# Fitting a minibinder to a DUF1822 family protein

The surface this minibinder covers is a stretch of short helices and loops on a DUF1822 family protein. Aromatic side chains lie toward one end, a hydrophobic segment runs through the middle, and a proline and a tryptophan sit among acidic residues at the other end.

The target sequence, which may be one domain of the protein: MFVSSKELSLGIQTLCKNFQKLFCVNEAQLRDKLIAVYELALMFYSTPQTMQPFPSIPLTTPGYIWQAATRFANQQPTGNKERQTYKSILAVGSLSFYLQARRIPTDLFSSDCWNPVIRLCSEIADLRLRGRDPLECCVFSPSQQECTVPPEAWGDRIGYVAIQIDLVNRKVDLLGFAPRIESETLTLHQLQNPESLPRFLRRS

The starting binder, 80 residues long: GLRPLTPEEEKENEKIQKEIDKYKKLYFEAAKSTSKKSRKERKEILKKLRELNDRLFDVNPGFPEEFLREHYAKKKKERQ

Backbone model:
């Protein structure tokens, strides 16, 4: 038996609205839990399983990034945009921390992931690099085999970085990257070894 | 929290919001296609929306999250 992702998303939005209306609960905590339930339900309805050519690298997500993801997502008018913003901030922030630890300068605060006006329209999740074209973070759920890249990000990025976000287990993992996309999507088979990303960025 | 806007700030905020709505509609019209022309249009619209976001925060200086306030203050000085 399968339930569409649209039906699950609407159900989560309804529950969140009802809890906000009937109870004085912490909106951010409720939203995080409902987003996690939504992701879990997608896992049950997603076959095949996620297949990766290389071991992923767990990313550290600083606490202020978790807090910022919640606060900036709350600025968005729909549950879909809330989830998109939340995940974009987690991906960009976690990748920025990883690259900085490897002495690759990033400009975290210039990313559009913080821009509430941009979030109304676009799903770009750019990580700005000092003096270079940005990276695009492409967010994967645990069961996902490909990710659609926003067309405005085609061709003006130094690379496309696949980042898996598992909200149930609160894990953010670097799956790999591709210097170019050949179509509108990034697929797991296109990824290069995530351990090579810092070397790739230094040579570019 | 945030202080109430002055009448002048409310007027400017309303103007900015109307422009945001205009460009949001233009974005979604352009987003009906993935052509090279459409992608160029999307990028130009997003550039305008970034400018409107900066103006929005200029009118509401206490609005950005605290860890971004220095960033936006620096951008405001650079525009002047």
């Amino acid at each position: 038996m399968f339930v569409s992702s649209k039906e699950l998303s609407l159900g989560i939005q309804t529950l969140c609205k009802n809890f906000q209306k009937l109870f004085c609960v912490n909106e951010a905590q409720l939203r995080d839990k409902l987003i996690a339930v939504y992701e879990l339900a997608l896992m049950f309805y997603s076959t095949p399983q996620t297949m990766q050519p290389f071991p992923s690298i767990p990313l550290t997500t600083p606490g202020y990034i978790w807090q910022a993801a919640t606060r900036f997502a709350n600025q968005q008018p729909t549950g879909n945009k809330e989830r998109q913003t939340y995940k974009s901030i987690l991906a960009v922030g976690s990748l920025s921390f990883y690259l900085q630890a490897r002495r690759i300068p990033t400009d975290l605060f210039s990313s559009d992931c913080w821009n509430p006006v941009i979030r109304l329209c676009s799903e770009i999740a750019d990580l700005r690099l000092r003096g270079r074209d940005p990276l695009e973070c492409c967010v994967f759920s645990p069961s996902q085999q490909e990710c659609t890249v926003p067309p405005e990000a085609w061709g003006d990025r130094i690379g496309y970085v696949a980042i898996q976000i598992d909200l149930v287990n609160r894990k953010v993992d670097l799956l790999g990257f591709a210097p170019r996309i050949e179509s509108e999507t990034l697929t797991l088979h296109q990824l290069q070894n995530p351990e090579s990303l810092p070397r790739f960025l230094r040579r570019s | 929290g945030l202080r109430p806007l002055t009448p002048e700030e409310e007027k400017e905020n309303e103007k900015i919001q109307k422009e945001i709505d205009k460009y949001k509609k233009l974005y979604f019209e352009a987003a009906k296609s993935t052509s090279k022309k459409s992608r160029k249009e999307r990028k130009e619209i997003l550039k305008k929306l970034r400018e409107l976001n900066d103006r929005l925060f200029d009118v509401n200086p206490g609005f950005p999250e605290e860890f971004l306030r220095e960033h936006y203050a620096k951008k405001k000085k650079e525009r002047q």

The binder's first two helices cover the target's Val117, Ile118 and Cys121 and extend to Pro151, Glu152 and Trp154. Its third helix lies against the target's Phe109 and Trp114.

Every structure and binding outcome here is a computed prediction, with no experimental measurement behind it. Each design makes one substitution in the baseline, meaning the best binder so far.

## 1. Arg50 to Met

Consider Arg50 to Met, which is predicted to worsen binding sharply. In the starting binder, this helix 2 arginine rests against the target's Ile118 and forms a salt bridge with Asp112. Methionine is long but uncharged, so losing the bridge is a plausible cause, though the variant cannot be placed reliably enough to check.

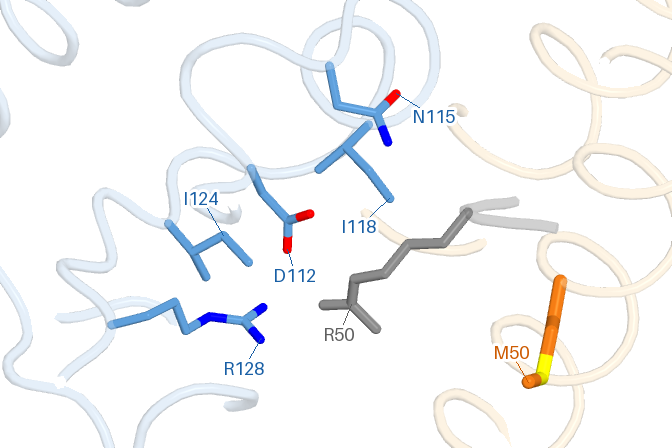
Arg50 to Met, overlaid on the earlier pose, with the old side chain gray, the new one orange, and target residues including Asp112 and Ile118 blue. Each close-up shows one of several predicted models, with close polar atoms joined by dashes; only those that persist from model to model count as bonds in the text.

## 2. Asp21 to Glu

The Asp21 to Glu variant's predicted affinity for the target increases. Neither side chain makes a lasting target contact from this spot in helix 1, and elsewhere the binder's His71 stops touching the target's Ser110. The contacts do not explain the gain, although glutamate's greater preference for helices may contribute. This design becomes the baseline.

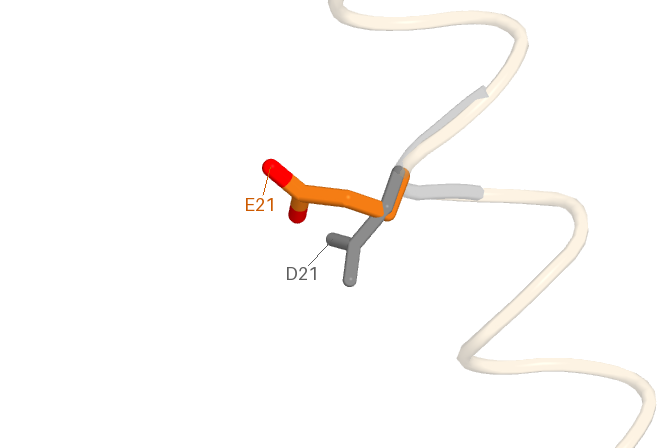
Asp21 to Glu, with no target residue near enough to draw.

## 3. Asn53 to His

Modelled binding after Asn53 to His is on par with the baseline. Asparagine, in helix 2, touches the target's Asn115 and Val117, while histidine keeps only Asn115. Other contacts come and go, including a new hydrogen bond from the binder's Lys43 to the backbone of the target's Trp154. These changes may cancel out, and Asn53 stays.

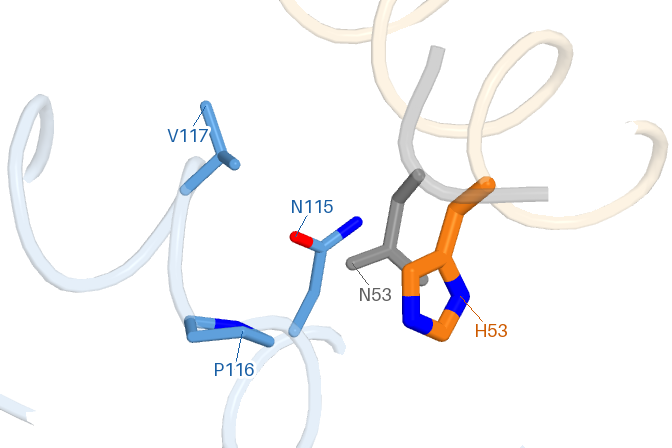
Asn53 to His beside the target's Asn115, Pro116 and Val117.

## 4. His71 to Val

Once His71 is changed to Val, the binder is expected to grip more loosely than the baseline does. Both residues lean on the target's Phe109 from helix 3, but valine's side chain cannot reproduce histidine's hydrogen bond to that residue's backbone. This loss may account for the decline, along with a broken salt bridge between the binder's Glu65 and the target's Arg71.

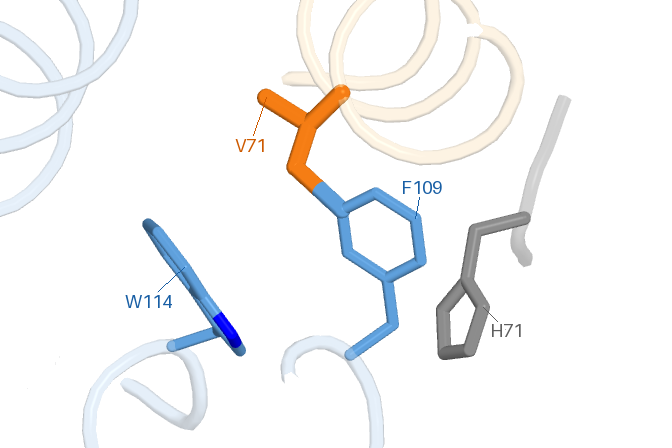
His71 to Val near the target's Phe109 and Trp114, with the old binder overlaid on the new pose.

## 5. Phe67 to Val

The Phe67 to Val variant seems, in the prediction, to bind far less strongly than the baseline. Near the start of helix 3, phenylalanine spans the target's Ala68, Phe109 and Trp114. Valine reaches only Phe109, and the binder shifts on the target. Small and branched close to the backbone, valine suits helices poorly and may give up the ring's contacts without offering much in return.

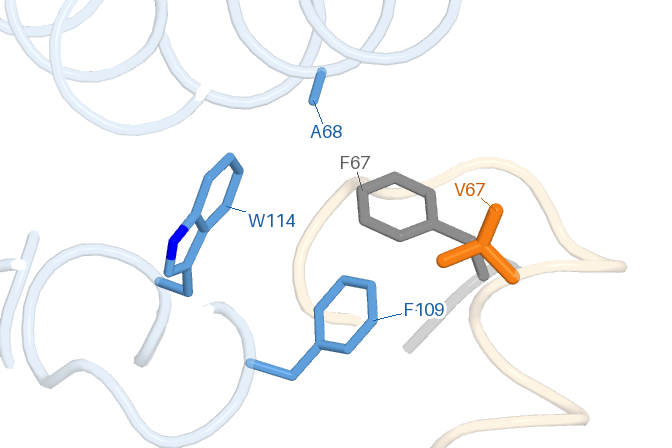
Phe67 to Val with the target's Ala68, Phe109 and Trp114.

## 6. Phe67 to Pro

With Phe67 to Pro, predicted binding improves. Like valine, proline keeps only the target's Phe109, so its own contacts cannot explain the difference. Around it, however, the binder's Pro64 and Leu68 settle against the target's Pro116, and the binder's His71 gains a hydrogen bond to Ser110, while a few other contacts lapse.

Proline restricts the backbone and is often comfortable in a helix's first turn, so it may hold its neighbors in a better position. The baseline now carries both Glu21 and Pro67.

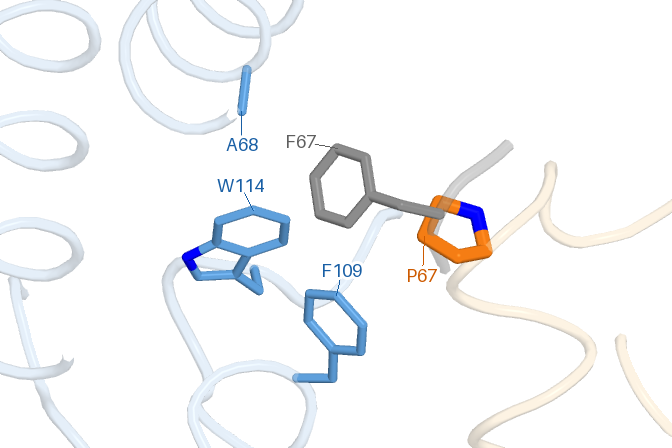
Phe67 to Pro with the target's Ala68, Phe109 and Trp114.

## 7. Glu65 to Asp

Consider Glu65 to Asp, which is computed to weaken binding. From the loop before helix 3, glutamate forms salt bridges with the target's Arg71 and Arg119. Aspartate holds only Arg71, and the binder's Pro64 leaves the target's Pro116. The charge is unchanged, which suggests that glutamate's extra reach matters.

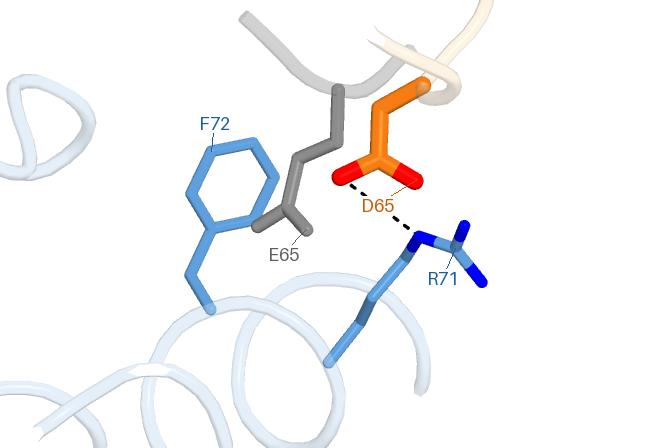
Glu65 to Asp near the target's Arg71 and Phe72, with the old binder overlaid on the new pose.

## 8. Leu68 to Tyr

The Leu68 to Tyr variant's predicted affinity falls steeply. This helix 3 leucine sits against the target's Phe109 and Pro116, whereas tyrosine keeps Phe109 and trades Pro116 for Phe72 and Trp114. The binder also loses Pro64's contact with the target's Pro116 and His71's hydrogen bond to Ser110. The larger ring finds new partners, but apparently at the expense of the surrounding fit.

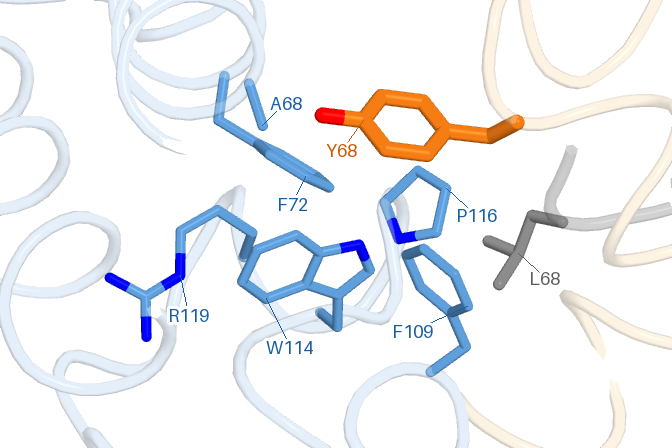
Leu68 to Tyr among target residues including Phe72, Phe109, Trp114 and Pro116.

## 9. Asn53 to Gln

Computed binding after Asn53 to Gln is far worse than that of the baseline. The longer amide keeps the target's Asn115 but moves from Val117 to Pro116. Meanwhile the binder's Pro64 and Leu68 lose their hold on Pro116, and its His71 loses the bond to Ser110. Histidine at position 53 also gives up Val117, without penalty on an earlier baseline, so intrusion on Pro116 is the likelier cause.

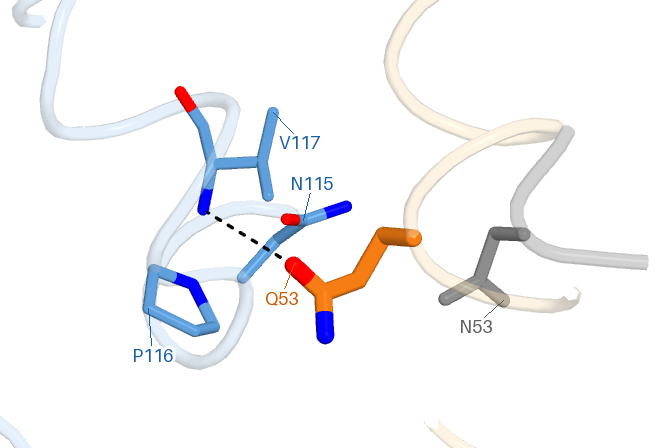
Asn53 to Gln beside the target's Asn115, Pro116 and Val117.

## 10. Pro67 to Tyr

Once Pro67 becomes Tyr, the binder is predicted to hold the target much more loosely. Tyrosine leaves the target's Phe109 for Gln67, Ala68 and Arg71. The binder's Pro64 also loses the target's Pro116, and its His71 no longer bonds to Ser110. This fits the idea that backbone shape matters more here than a large side chain.

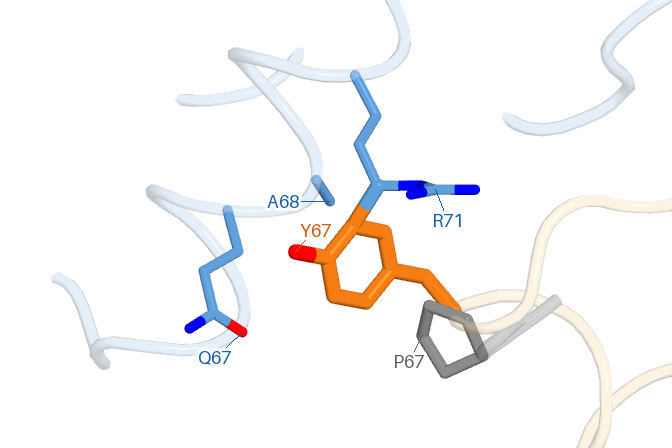
Pro67 to Tyr near the target's Gln67, Ala68 and Arg71, with the old binder overlaid on the new pose.

## 11. Phe28 to Tyr

The Phe28 to Tyr variant appears, as modelled, to bind about as strongly as the baseline. Either ring rests on the target's Cys121 from helix 1, and tyrosine adds a hydrogen bond to the backbone of the target's Leu120. That bond may merely repay the cost of taking polar groups away from water. Phe28 stays.

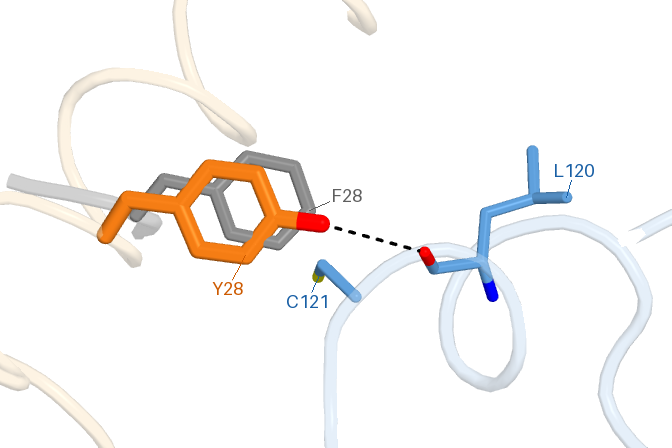
Phe28 to Tyr beside the target's Leu120 and Cys121.

## 12. Arg39 to Trp

As for Arg39 to Trp, predicted binding is essentially unaffected. Both side chains reach from helix 2 to the target's Pro151 and Trp154. Tryptophan adds a hydrogen bond to the Pro151 backbone, while the binder's Thr34 loses touch with that proline and its Glu65 loses the bridge to Arg71. Positive charge seems dispensable at position 39, but the baseline keeps arginine.

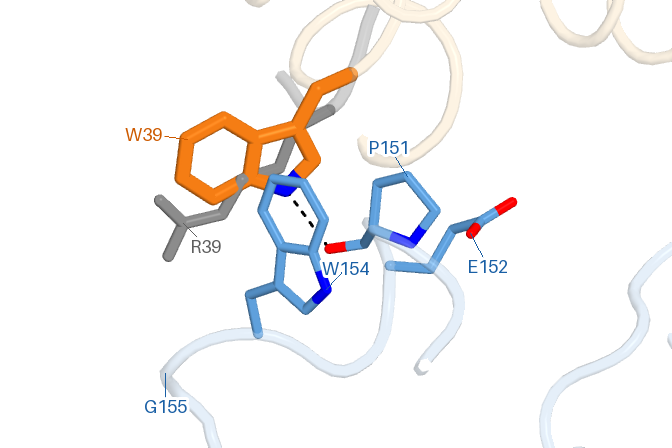
Arg39 to Trp with the target's Pro151, Glu152, Trp154 and Gly155.

## 13. Thr34 to Ser

Consider Thr34 to Ser, which is expected to leave binding much as it is. In the loop between the first two helices, threonine touches the target's Pro151. Serine, a methyl group smaller, only grazes the target's Pro151, Trp154 and Glu184. The original contact probably contributes little, and the substitution is not kept.

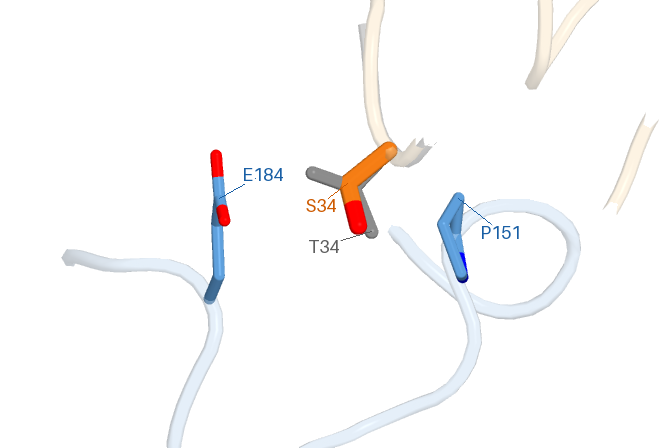
Thr34 to Ser near the target's Pro151 and Glu184.

## 14. His71 to Phe

The His71 to Phe variant's computed affinity decreases. Phenylalanine still meets the target's Phe109 but cannot make histidine's hydrogen bond to Ser110, and the binder's Pro67 and Leu68 both slip off Phe109. Together with the valine result, this suggests that position 71 needs a polar group as well as packing.

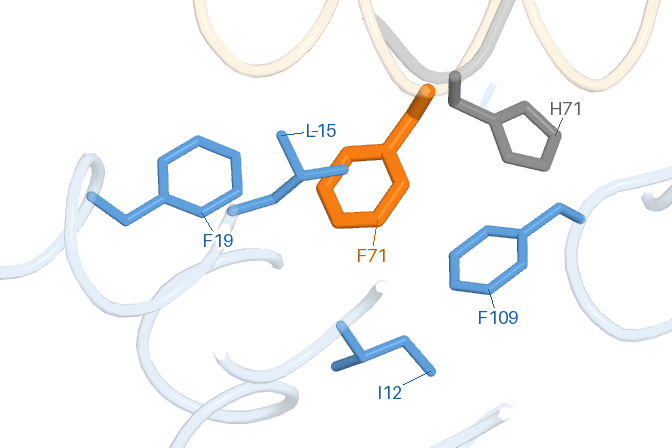
His71 to Phe with the target's Ile12, Leu15, Phe19 and Phe109, the old binder overlaid on the new pose.

## 15. Lys75 to Gly

Predicted binding after Lys75 to Gly is worse than that of the baseline. This helix 3 lysine forms a salt bridge with the target's Asp107, whereas glycine just brushes the target's Phe109 and Ser110. Nearby contacts rearrange, and the binder's Glu65 parts from the target's Arg71. Lost charge pairs and glycine's tendency to loosen helices could both contribute.

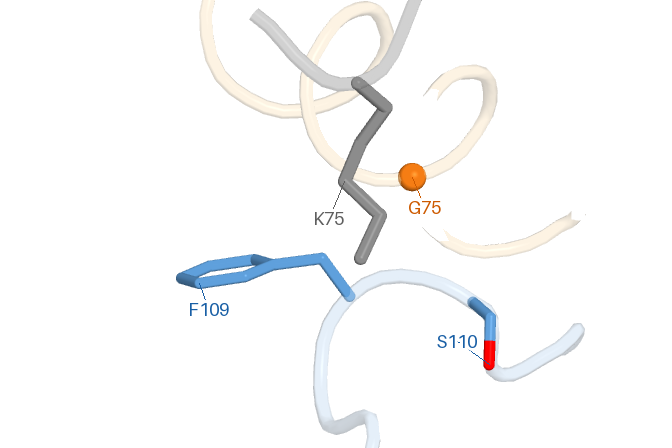
Lys75 to Gly near the target's Phe109 and Ser110, with the old binder overlaid on the new pose.

## 16. Arg42 to Tyr

Once Arg42 is changed to Tyr, the binder is expected to grip about as tightly as the baseline does. From helix 2, arginine lies along the target's Pro151 and Glu152 and forms a salt bridge with the latter. Tyrosine covers both without the bridge, so packing may matter more than charge here. Arg42 stays.

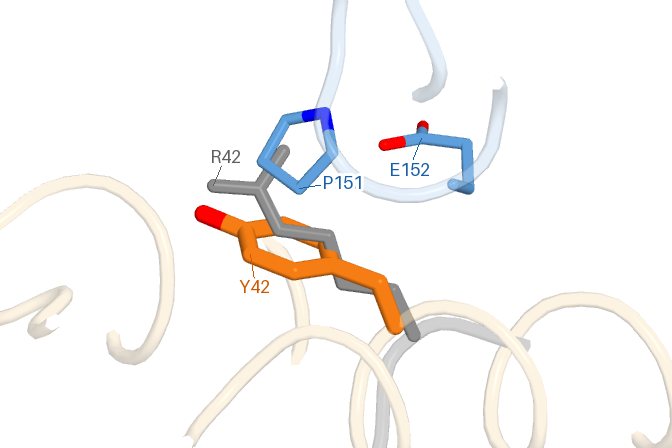
Arg42 to Tyr against the target's Pro151 and Glu152.

## 17. Arg39 to Lys

It seems from the prediction that the Arg39 to Lys variant binds about as strongly as the baseline. Lysine preserves the contacts with the target's Pro151 and Trp154 and adds a hydrogen bond to the Trp154 backbone. Arginine, tryptophan and lysine all cover this patch, which may be why they fare alike. The baseline is unchanged.

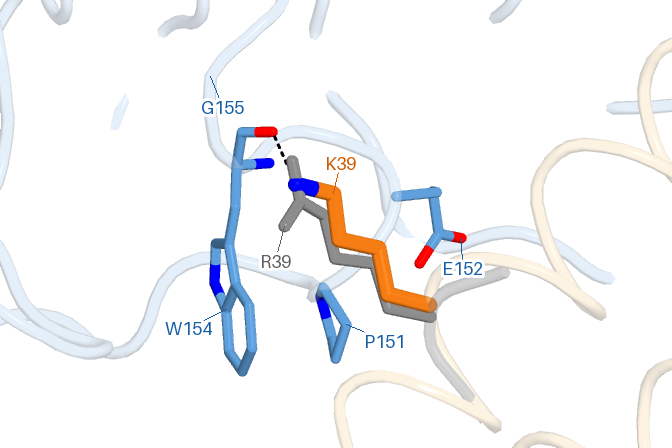
Arg39 to Lys with the target's Pro151, Glu152, Trp154 and Gly155.

## 18. His71 to Tyr

With His71 to Tyr, modelled binding holds roughly steady. Tyrosine keeps the contact with the target's Phe109 and the hydrogen bond to Ser110, and adds one to the target's Asp107. It differs from phenylalanine only by a hydroxyl, which strengthens the case for hydrogen bonding at this position. With no clear gain, His71 stays.

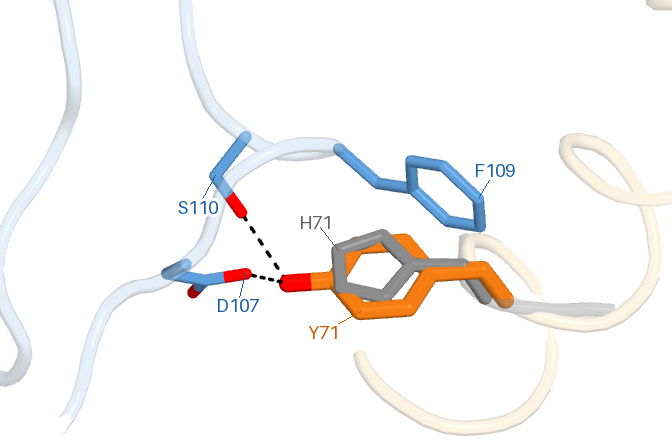
His71 to Tyr beside the target's Asp107, Phe109 and Ser110.

## The resulting binder

The best binder overall is design 6, which combines Asp21 to Glu with Phe67 to Pro and is predicted to bind far better than the start.

Its sequence: GLRPLTPEEEKENEKIQKEIEKYKKLYFEAAKSTSKKSRKERKEILKKLRELNDRLFDVNPGFPEEPLREHYAKKKKERQ

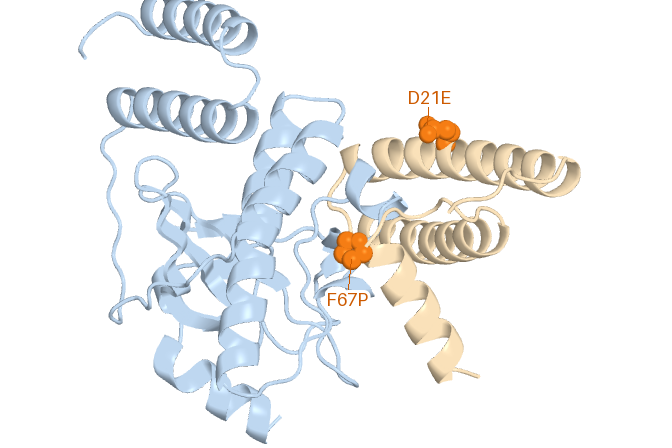
The whole final complex, with the target pale blue, the binder pale orange, and the binder's Glu21 and Pro67 side chains as orange spheres.

## What this target wants from a binder

The predictions favor a close fit around the target's Phe109, Ser110 and Pro116. On the binder, that means proline at 67, leucine at 68, and a ring that can hydrogen bond at 71, either histidine or tyrosine. They also favor long, charged side chains at the binder's Arg50, Glu65 and Lys75, which face the target's Asp112, its Arg71 and Arg119, and its Asp107, respectively. Glutamate is preferred to aspartate at binder position 21, despite making no steady contact.

The binder's Ile20, Tyr27, Leu46 and Leu49 cover the target's Val117, Ile118 and Cys121, though no substitution tests them. Binder positions 28, 39 and 42 accept the alternatives tried, all of which preserve their packing, and position 34 tolerates serine. An added hydrogen bond at 28 or 39 brings no predicted gain.

In the binder, the predictions argue against removing the charge at 50 or 75, shortening the acid at 65, or placing a purely nonpolar residue at 71. They also disfavor valine or tyrosine at 67, tyrosine at 68 and glutamine at 53. Around the target's Pro116, new contacts appear to be a poor trade for disturbing the fit of the binder's loop and third helix.